Editing a nanobody against a Chloroflexota response regulator

A helical phenylalanine sat in the middle of the binding site on this target, a response regulator from Chloroflexota. A second phenylalanine, a leucine and a proline extended the hydrophobic patch, and charged residues lined its edge. All structures and binding outcomes described here were predicted by computer, and none was measured.

Target sequence: MAKILIAEDERDIRDLISFTLRFAGHDVVSASNGEEAFEKALVEIPDLILMDVRMPRMTGYEACKRMKSEESVKMIPVVFLSAKGQESEVHQGLDAGAVEYILKPFSPDQLTERVRVLLDQYRK

Starting nanobody: QLQLVESGGGLVQAGGSLRLSCTASGSVTVMGWFRQGPGKEREFVAYIFWDSPMIYYADSVKGRFTISRDNAKNTLYLQMNSLKSEDTAVYYCAAIDDDDNTAVVWGKGTRVTVSS

Modelled complex:
Amino acid sequence: MAKILIAEDERDIRDLISFTLRFAGHDVVSASNGEEAFEKALVEIPDLILMDVRMPRMTGYEACKRMKSEESVKMIPVVFLSAKGQESEVHQGLDAGAVEYILKPFSPDQLTERVRVLLDQYRK
Amino acid sequence: QLQLVESGGGLVQAGGSLRLSCTASGSVTVMGWFRQGPGKEREFVAYIFWDSPMIYYADSVKGRFTISRDNAKNTLYLQMNSLKSEDTAVYYCAAIDDDDNTAVVWGKGTRVTVSS
Repeated sequence: MAKILIAEDERDIRDLISFTLRFAGHDVVSASNGEEAFEKALVEIPDLILMDVRMPRMTGYEACKRMKSEESVKMIPVVFLSAKGQESEVHQGLDAGAVEYILKPFSPDQLTERVRVLLDQYRK
Repeated sequence: QLQLVESGGGLVQAGGSLRLSCTASGSVTVMGWFRQGPGKEREFVAYIFWDSPMIYYADSVKGRFTISRDNAKNTLYLQMNSLKSEDTAVYYCAAIDDDDNTAVVWGKGTRVTVSS
């Protein structure tokens, strides 16, 4: 069980991820843009952040950079959610400190297993 | 307060079929089926979005199980065909309330037993 912050602007995808991870036994906090994601990360101090590469108001790249500049949250692993064709944005995010990415679309089973591996790898 | 009522469980021979139902008392955004077999952890079976055509299945039931909904009756269905002994479990209906940070709402479950 972990606390996971999800930043995704499309409601159906956000609900899919939230539903999937809550059923897997995790606490889930949702954000619909990068600014909200940064603010909630500071308050919730999650164990893992899943963040869409493209979001309104603040991109995943910009949000990741802000998180990595804040002492209280900079150690939290950030994983991008990306679509085919967003490879340049993914590279920018990895350069900004994100640890990995997950390619959309994904099934609930794929998401659950990927998160389990990431938590084992990065959580202390 | 959202309530979920399951029905349709029972004893069935391997290769047989069974249809589960779950009626919700209020508005939902996502509903789904989970199951817990003897001595096992609860696992995802299938779920469906109420306001979109998005449907997802566990790999273990793909092609054998069909999830569907009747919005007029606020009812979720699971048609289970080609049942196997490993499908023996308590099947739970689950839904997400629209409230922020609301935990998943669970039904009481319905038992499905597949005999060889």

Residues are numbered sequentially along each chain, not by an antibody scheme. Each design was compared with the parent sequence, the best found up to that point.

The first design made the edit D51R, at a binder aspartate with no stable target contact. Computed binding went up, and the edit was kept. The arginine had no stable contact either, though reversing the charge may have suited the target's acidic D12 and D15.

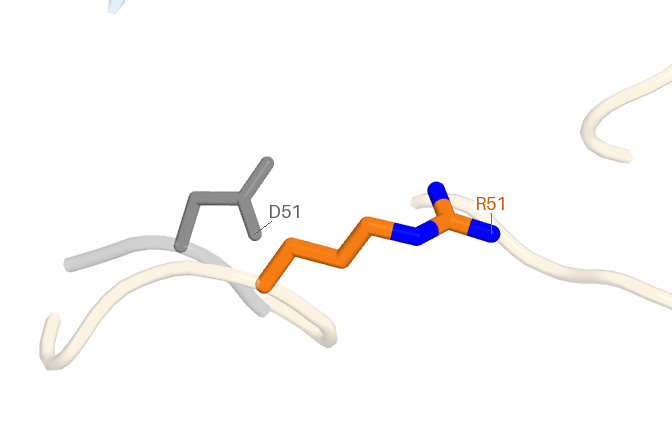
D51R is shown with the old side chain gray and the new one orange; target residues, blue in other close-ups, are too distant to appear. In every panel, a dashed line is a polar contact in that particular model; the description keeps to bonds found in a majority of the models.

S52N replaced a serine that grazed target D12. Computed binding fell, and the serine stayed. The asparagine hydrogen-bonded to D12, so an added bond did not guarantee a gain.

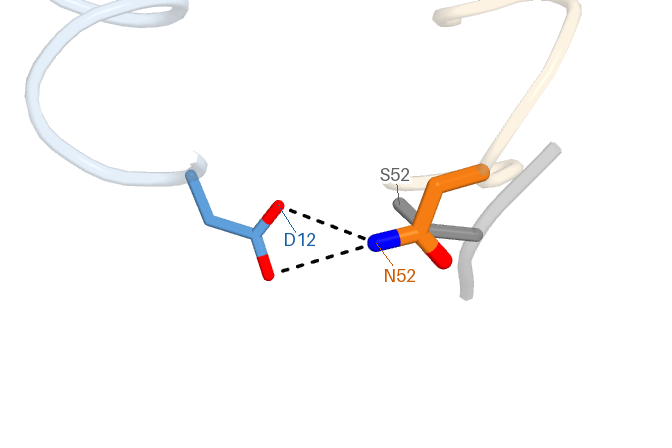
S52N is shown with target D12.

N101E changed an asparagine that hydrogen-bonded to target R22 through both backbone and side chain. Computed binding held level, leaving the parent sequence in place. Glutamate kept only the backbone bond, suggesting that the other was dispensable.

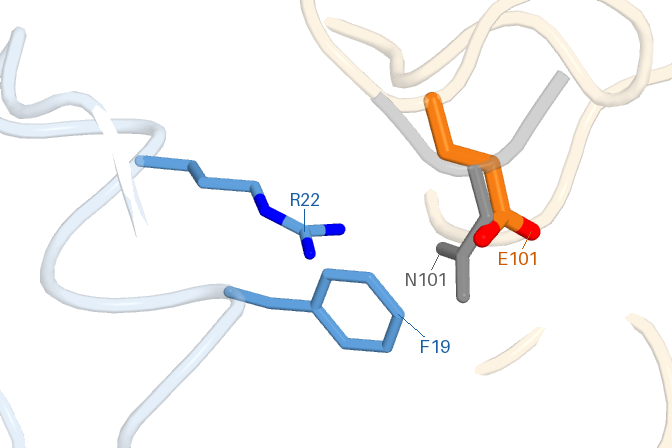
N101E is shown with target F19 and R22.

Next door, T102D replaced a threonine that brushed target R22. There was little change in computed binding, and the edit was dropped. Despite its complementary charge, aspartate also only brushed the arginine.

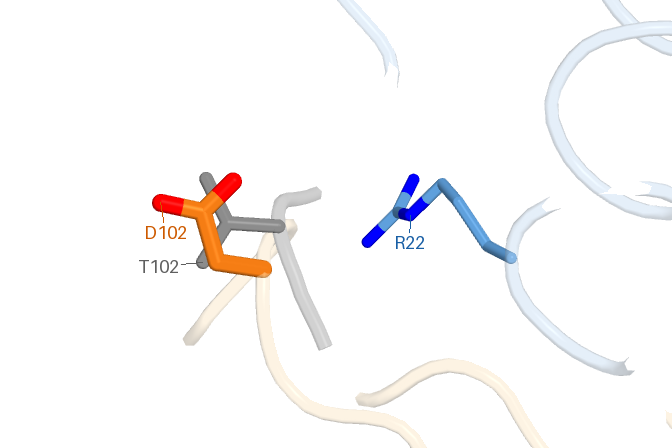
T102D is shown with target R22.

T29L and F49R came together. Binder T29 had skimmed target F19, while F49 lay against target D15, L16 and F19. Computed binding stayed about the same, and neither was kept. Leucine made no lasting contact. Arginine retained F19 and formed salt bridges with target D12 and D15, perhaps offset by losing L16 and approaching the target's positive R11.

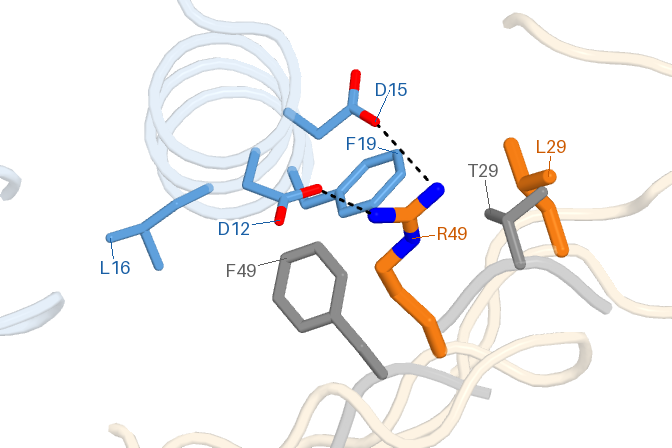
T29L and F49R are shown with target D12, D15, L16 and F19.

Y47I and F49V shrank that same phenylalanine and a tyrosine resting on target L16, T20, F23 and P108. Again computed binding hardly moved, and the parent sequence stood. Isoleucine reached target F19 and P108, and valine met D12 and L16. Packing gained elsewhere may have balanced the loss of target F23 by binder A94 and V104.

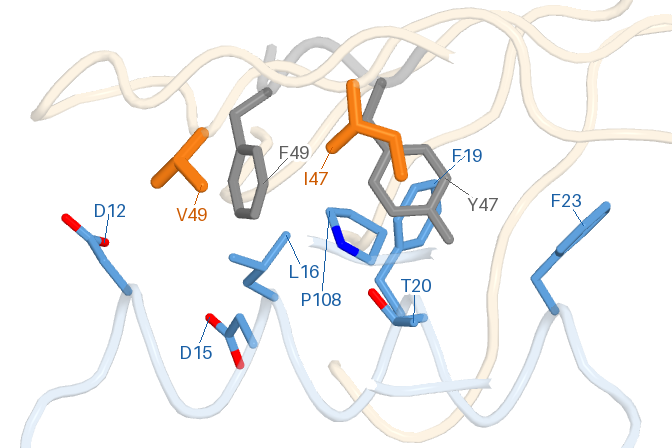
Y47I and F49V are shown with target D12, D15, L16, F19, T20, F23 and P108.

V30L lengthened a valine packed against target F19. Computed binding went down, so valine remained. No reliable binding arrangement emerged, and crowding by the longer side chain is only a possible explanation.

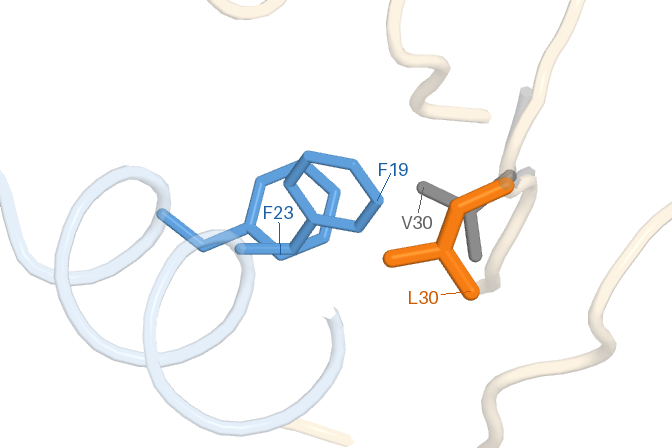
V30L is shown with target F19 and F23.

M54Y put a ring in place of a methionine lying against target D12. Computed binding dropped steeply, and the edit was discarded. The complex could not be modelled with confidence; a rigid tyrosine may fit less easily here than flexible methionine.

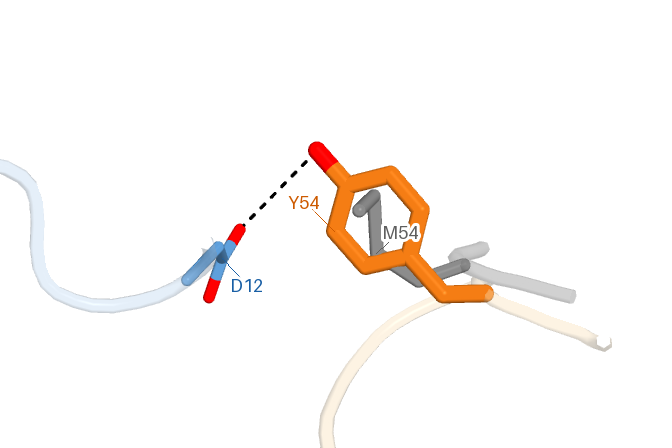
M54Y is shown with target D12.

T29V was paired with N101E, changing the threonine that skimmed target F19 and the asparagine bonded to target R22. Computed binding rose, and both entered the parent sequence. Valine packed against F19, glutamate kept the backbone bond, and binder D59 gained a backbone hydrogen bond to target D109. Since N101E alone had been neutral, the likely cause was trading threonine's hydroxyl for a methyl beside the aromatic ring.

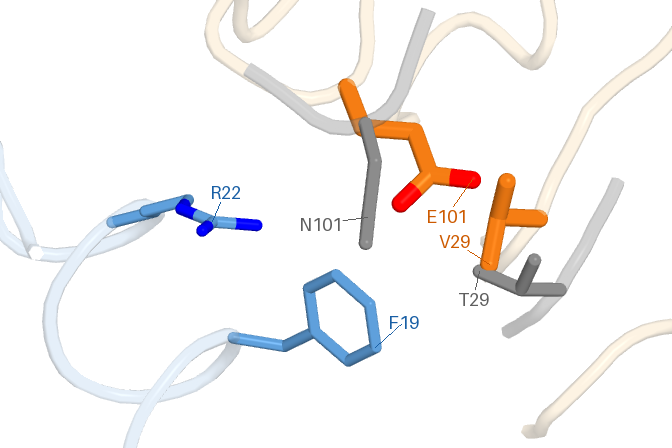
T29V and N101E are shown with target F19 and R22.

D98E extended an aspartate that made no persistent target contact. With computed binding essentially unchanged, it was not retained. Glutamate carried the same charge and likewise found no partner.

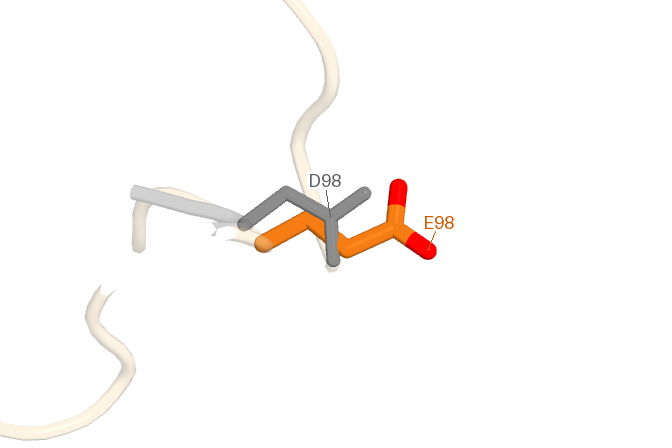
D98E is shown with no target residue near enough to draw.

V29I enlarged the valine now resting on target F19. Computed binding was steady, and valine stayed. Isoleucine covered the same ring, so its extra carbon apparently added little. Binder D59 lost its bond to target D109 without evident cost.

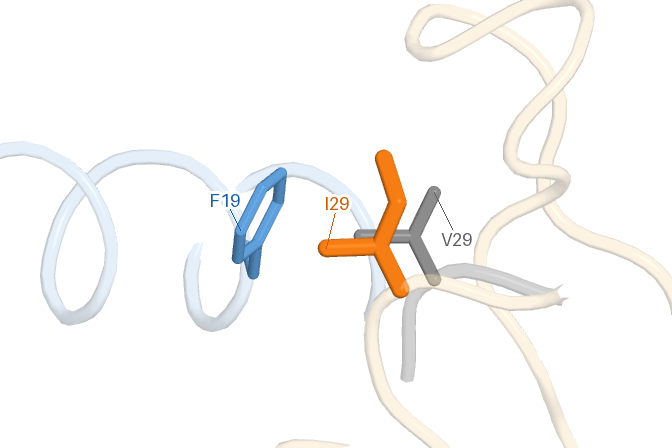
V29I is shown with target F19.

I96S and E101D altered an isoleucine spanning target F19 and F23 and the glutamate with a backbone bond to target R22. The pair lowered computed binding and was set aside. Serine retained only F19, while aspartate merely grazed target R22 and V28. Lost hydrophobic cover, the lost bond or both could have been responsible.

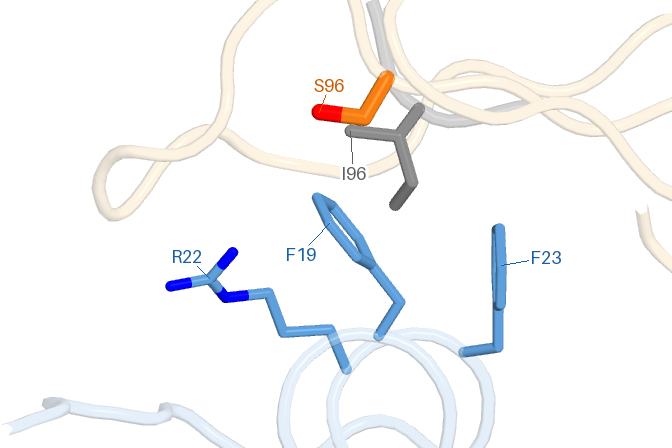
I96S is shown with target F19, R22 and F23.

A95L added bulk to an alanine at the fringe of target F23. Computed binding declined, and alanine was retained. Leucine engaged F23 no better, while contacts shifted at binder Y47, D59 and W106, hinting that its bulk disturbed the surrounding fit.

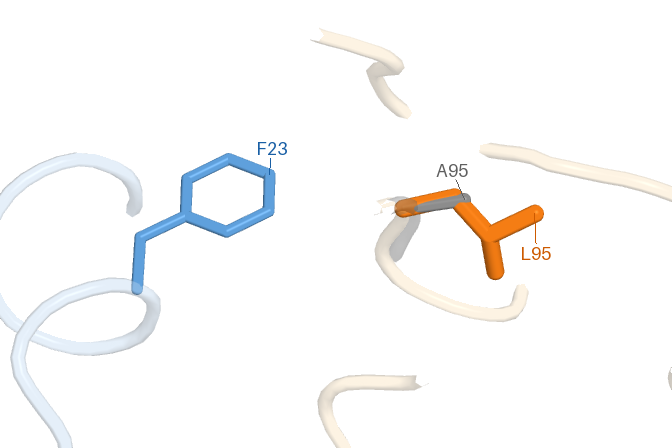
A95L is shown with target F23.

M54Y returned alongside Y56W. The methionine had touched target D12, and the tyrosine target L16 and P108. Computed binding went down, and neither edit survived. Tryptophan preserved both contacts, whereas binder Y54 scarcely reached D12. The earlier result with M54Y alone made it the likelier cause.

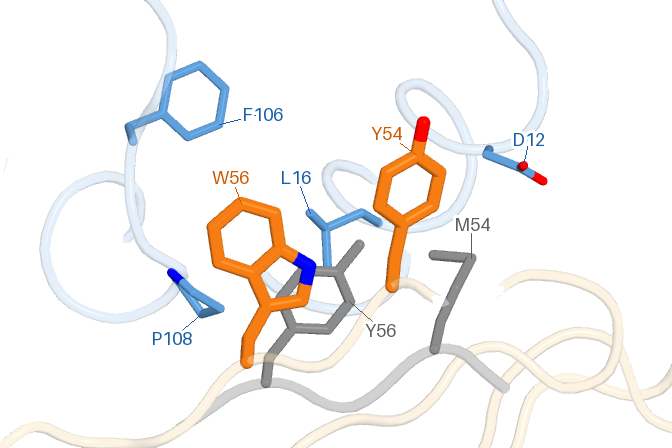
M54Y and Y56W are shown with target D12, L16, F106 and P108.

S52N and P53G changed neighbouring loop residues, neither then in regular contact with the target. Computed binding increased, and both were carried forward. Asparagine hydrogen-bonded to target D12, glycine made no stable contact, and binder F49 and R51 gained packing on target L16 and R11, respectively. S52N alone had hurt an earlier parent sequence, so a more flexible loop may have accommodated its bond better, although P53G was never tried alone.

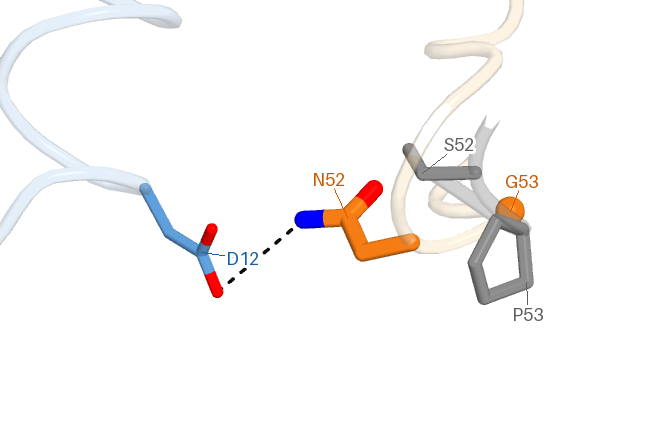
S52N and P53G are shown with target D12.

Y47N and T102H followed. The tyrosine had covered target L16, F23 and P108 and hydrogen-bonded to T20, while the threonine brushed target R22. Computed binding went up, making this the parent sequence. Asparagine only grazed P108, but histidine settled against R22. Its ring may have supplied useful packing, though the two edits' effects could not be separated.

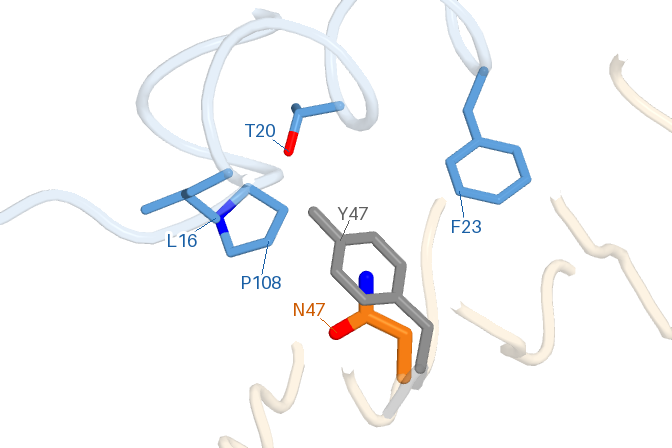
Y47N is shown with target L16, T20, F23 and P108.

V104M replaced a valine nestled against target R22 and F23. A large fall in computed binding ruled the edit out. There was no trustworthy model of the complex, but the longer methionine may have overfilled a tight space.

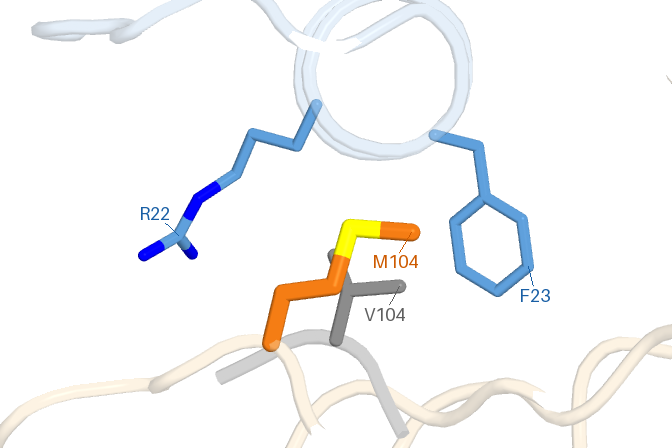
V104M is shown with target R22 and F23.

E101Q and A103K changed a glutamate that touched target F19 and had a backbone bond to target R22, and an alanine with no settled contact. Computed binding remained much the same, and neither was adopted. Glutamine kept both interactions and lysine found none, suggesting that charge mattered little here.

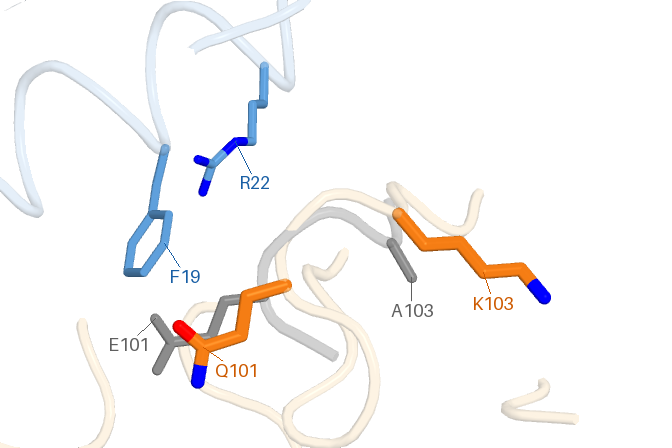
E101Q and A103K are shown with target F19 and R22.

The best design overall carried T29V, Y47N, D51R, S52N, P53G, N101E and T102H. Its computed binding was far above that of the starting nanobody, and its interface was predicted with confidence.

Final nanobody: QLQLVESGGGLVQAGGSLRLSCTASGSVVVMGWFRQGPGKEREFVANIFWRNGMIYYADSVKGRFTISRDNAKNTLYLQMNSLKSEDTAVYYCAAIDDDDEHAVVWGKGTRVTVSS

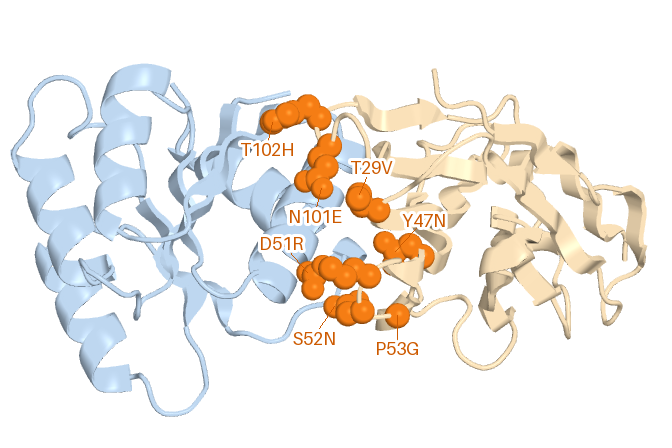
The final complex is shown with the target pale blue, the binder pale orange and the side chains that differ from the start as orange spheres.

The predictions favored close hydrophobic cover over target F19 and F23, supplied by the binder's compact V29, V30, A94, I96 and V104 and its aromatic F34 and F49. Binder F44, F49 and Y56 extended that cover across target L16 and P108, while an aromatic ring at binder position 47 was not required.

At the edge, they favored polar partners for the target's acids. In the final model, binder R51 formed salt bridges with target D12 and D15 despite lying near target R11, and binder N52, with glycine beside it, hydrogen-bonded to D12. Target R22 took packing from binder H102 and a backbone bond from position 101, which asparagine, glutamate or glutamine could provide.

The binder edits to avoid, by these predictions, were larger side chains at 30, 95 and 104, tyrosine at 54, S52N on its own, and I96S combined with E101D.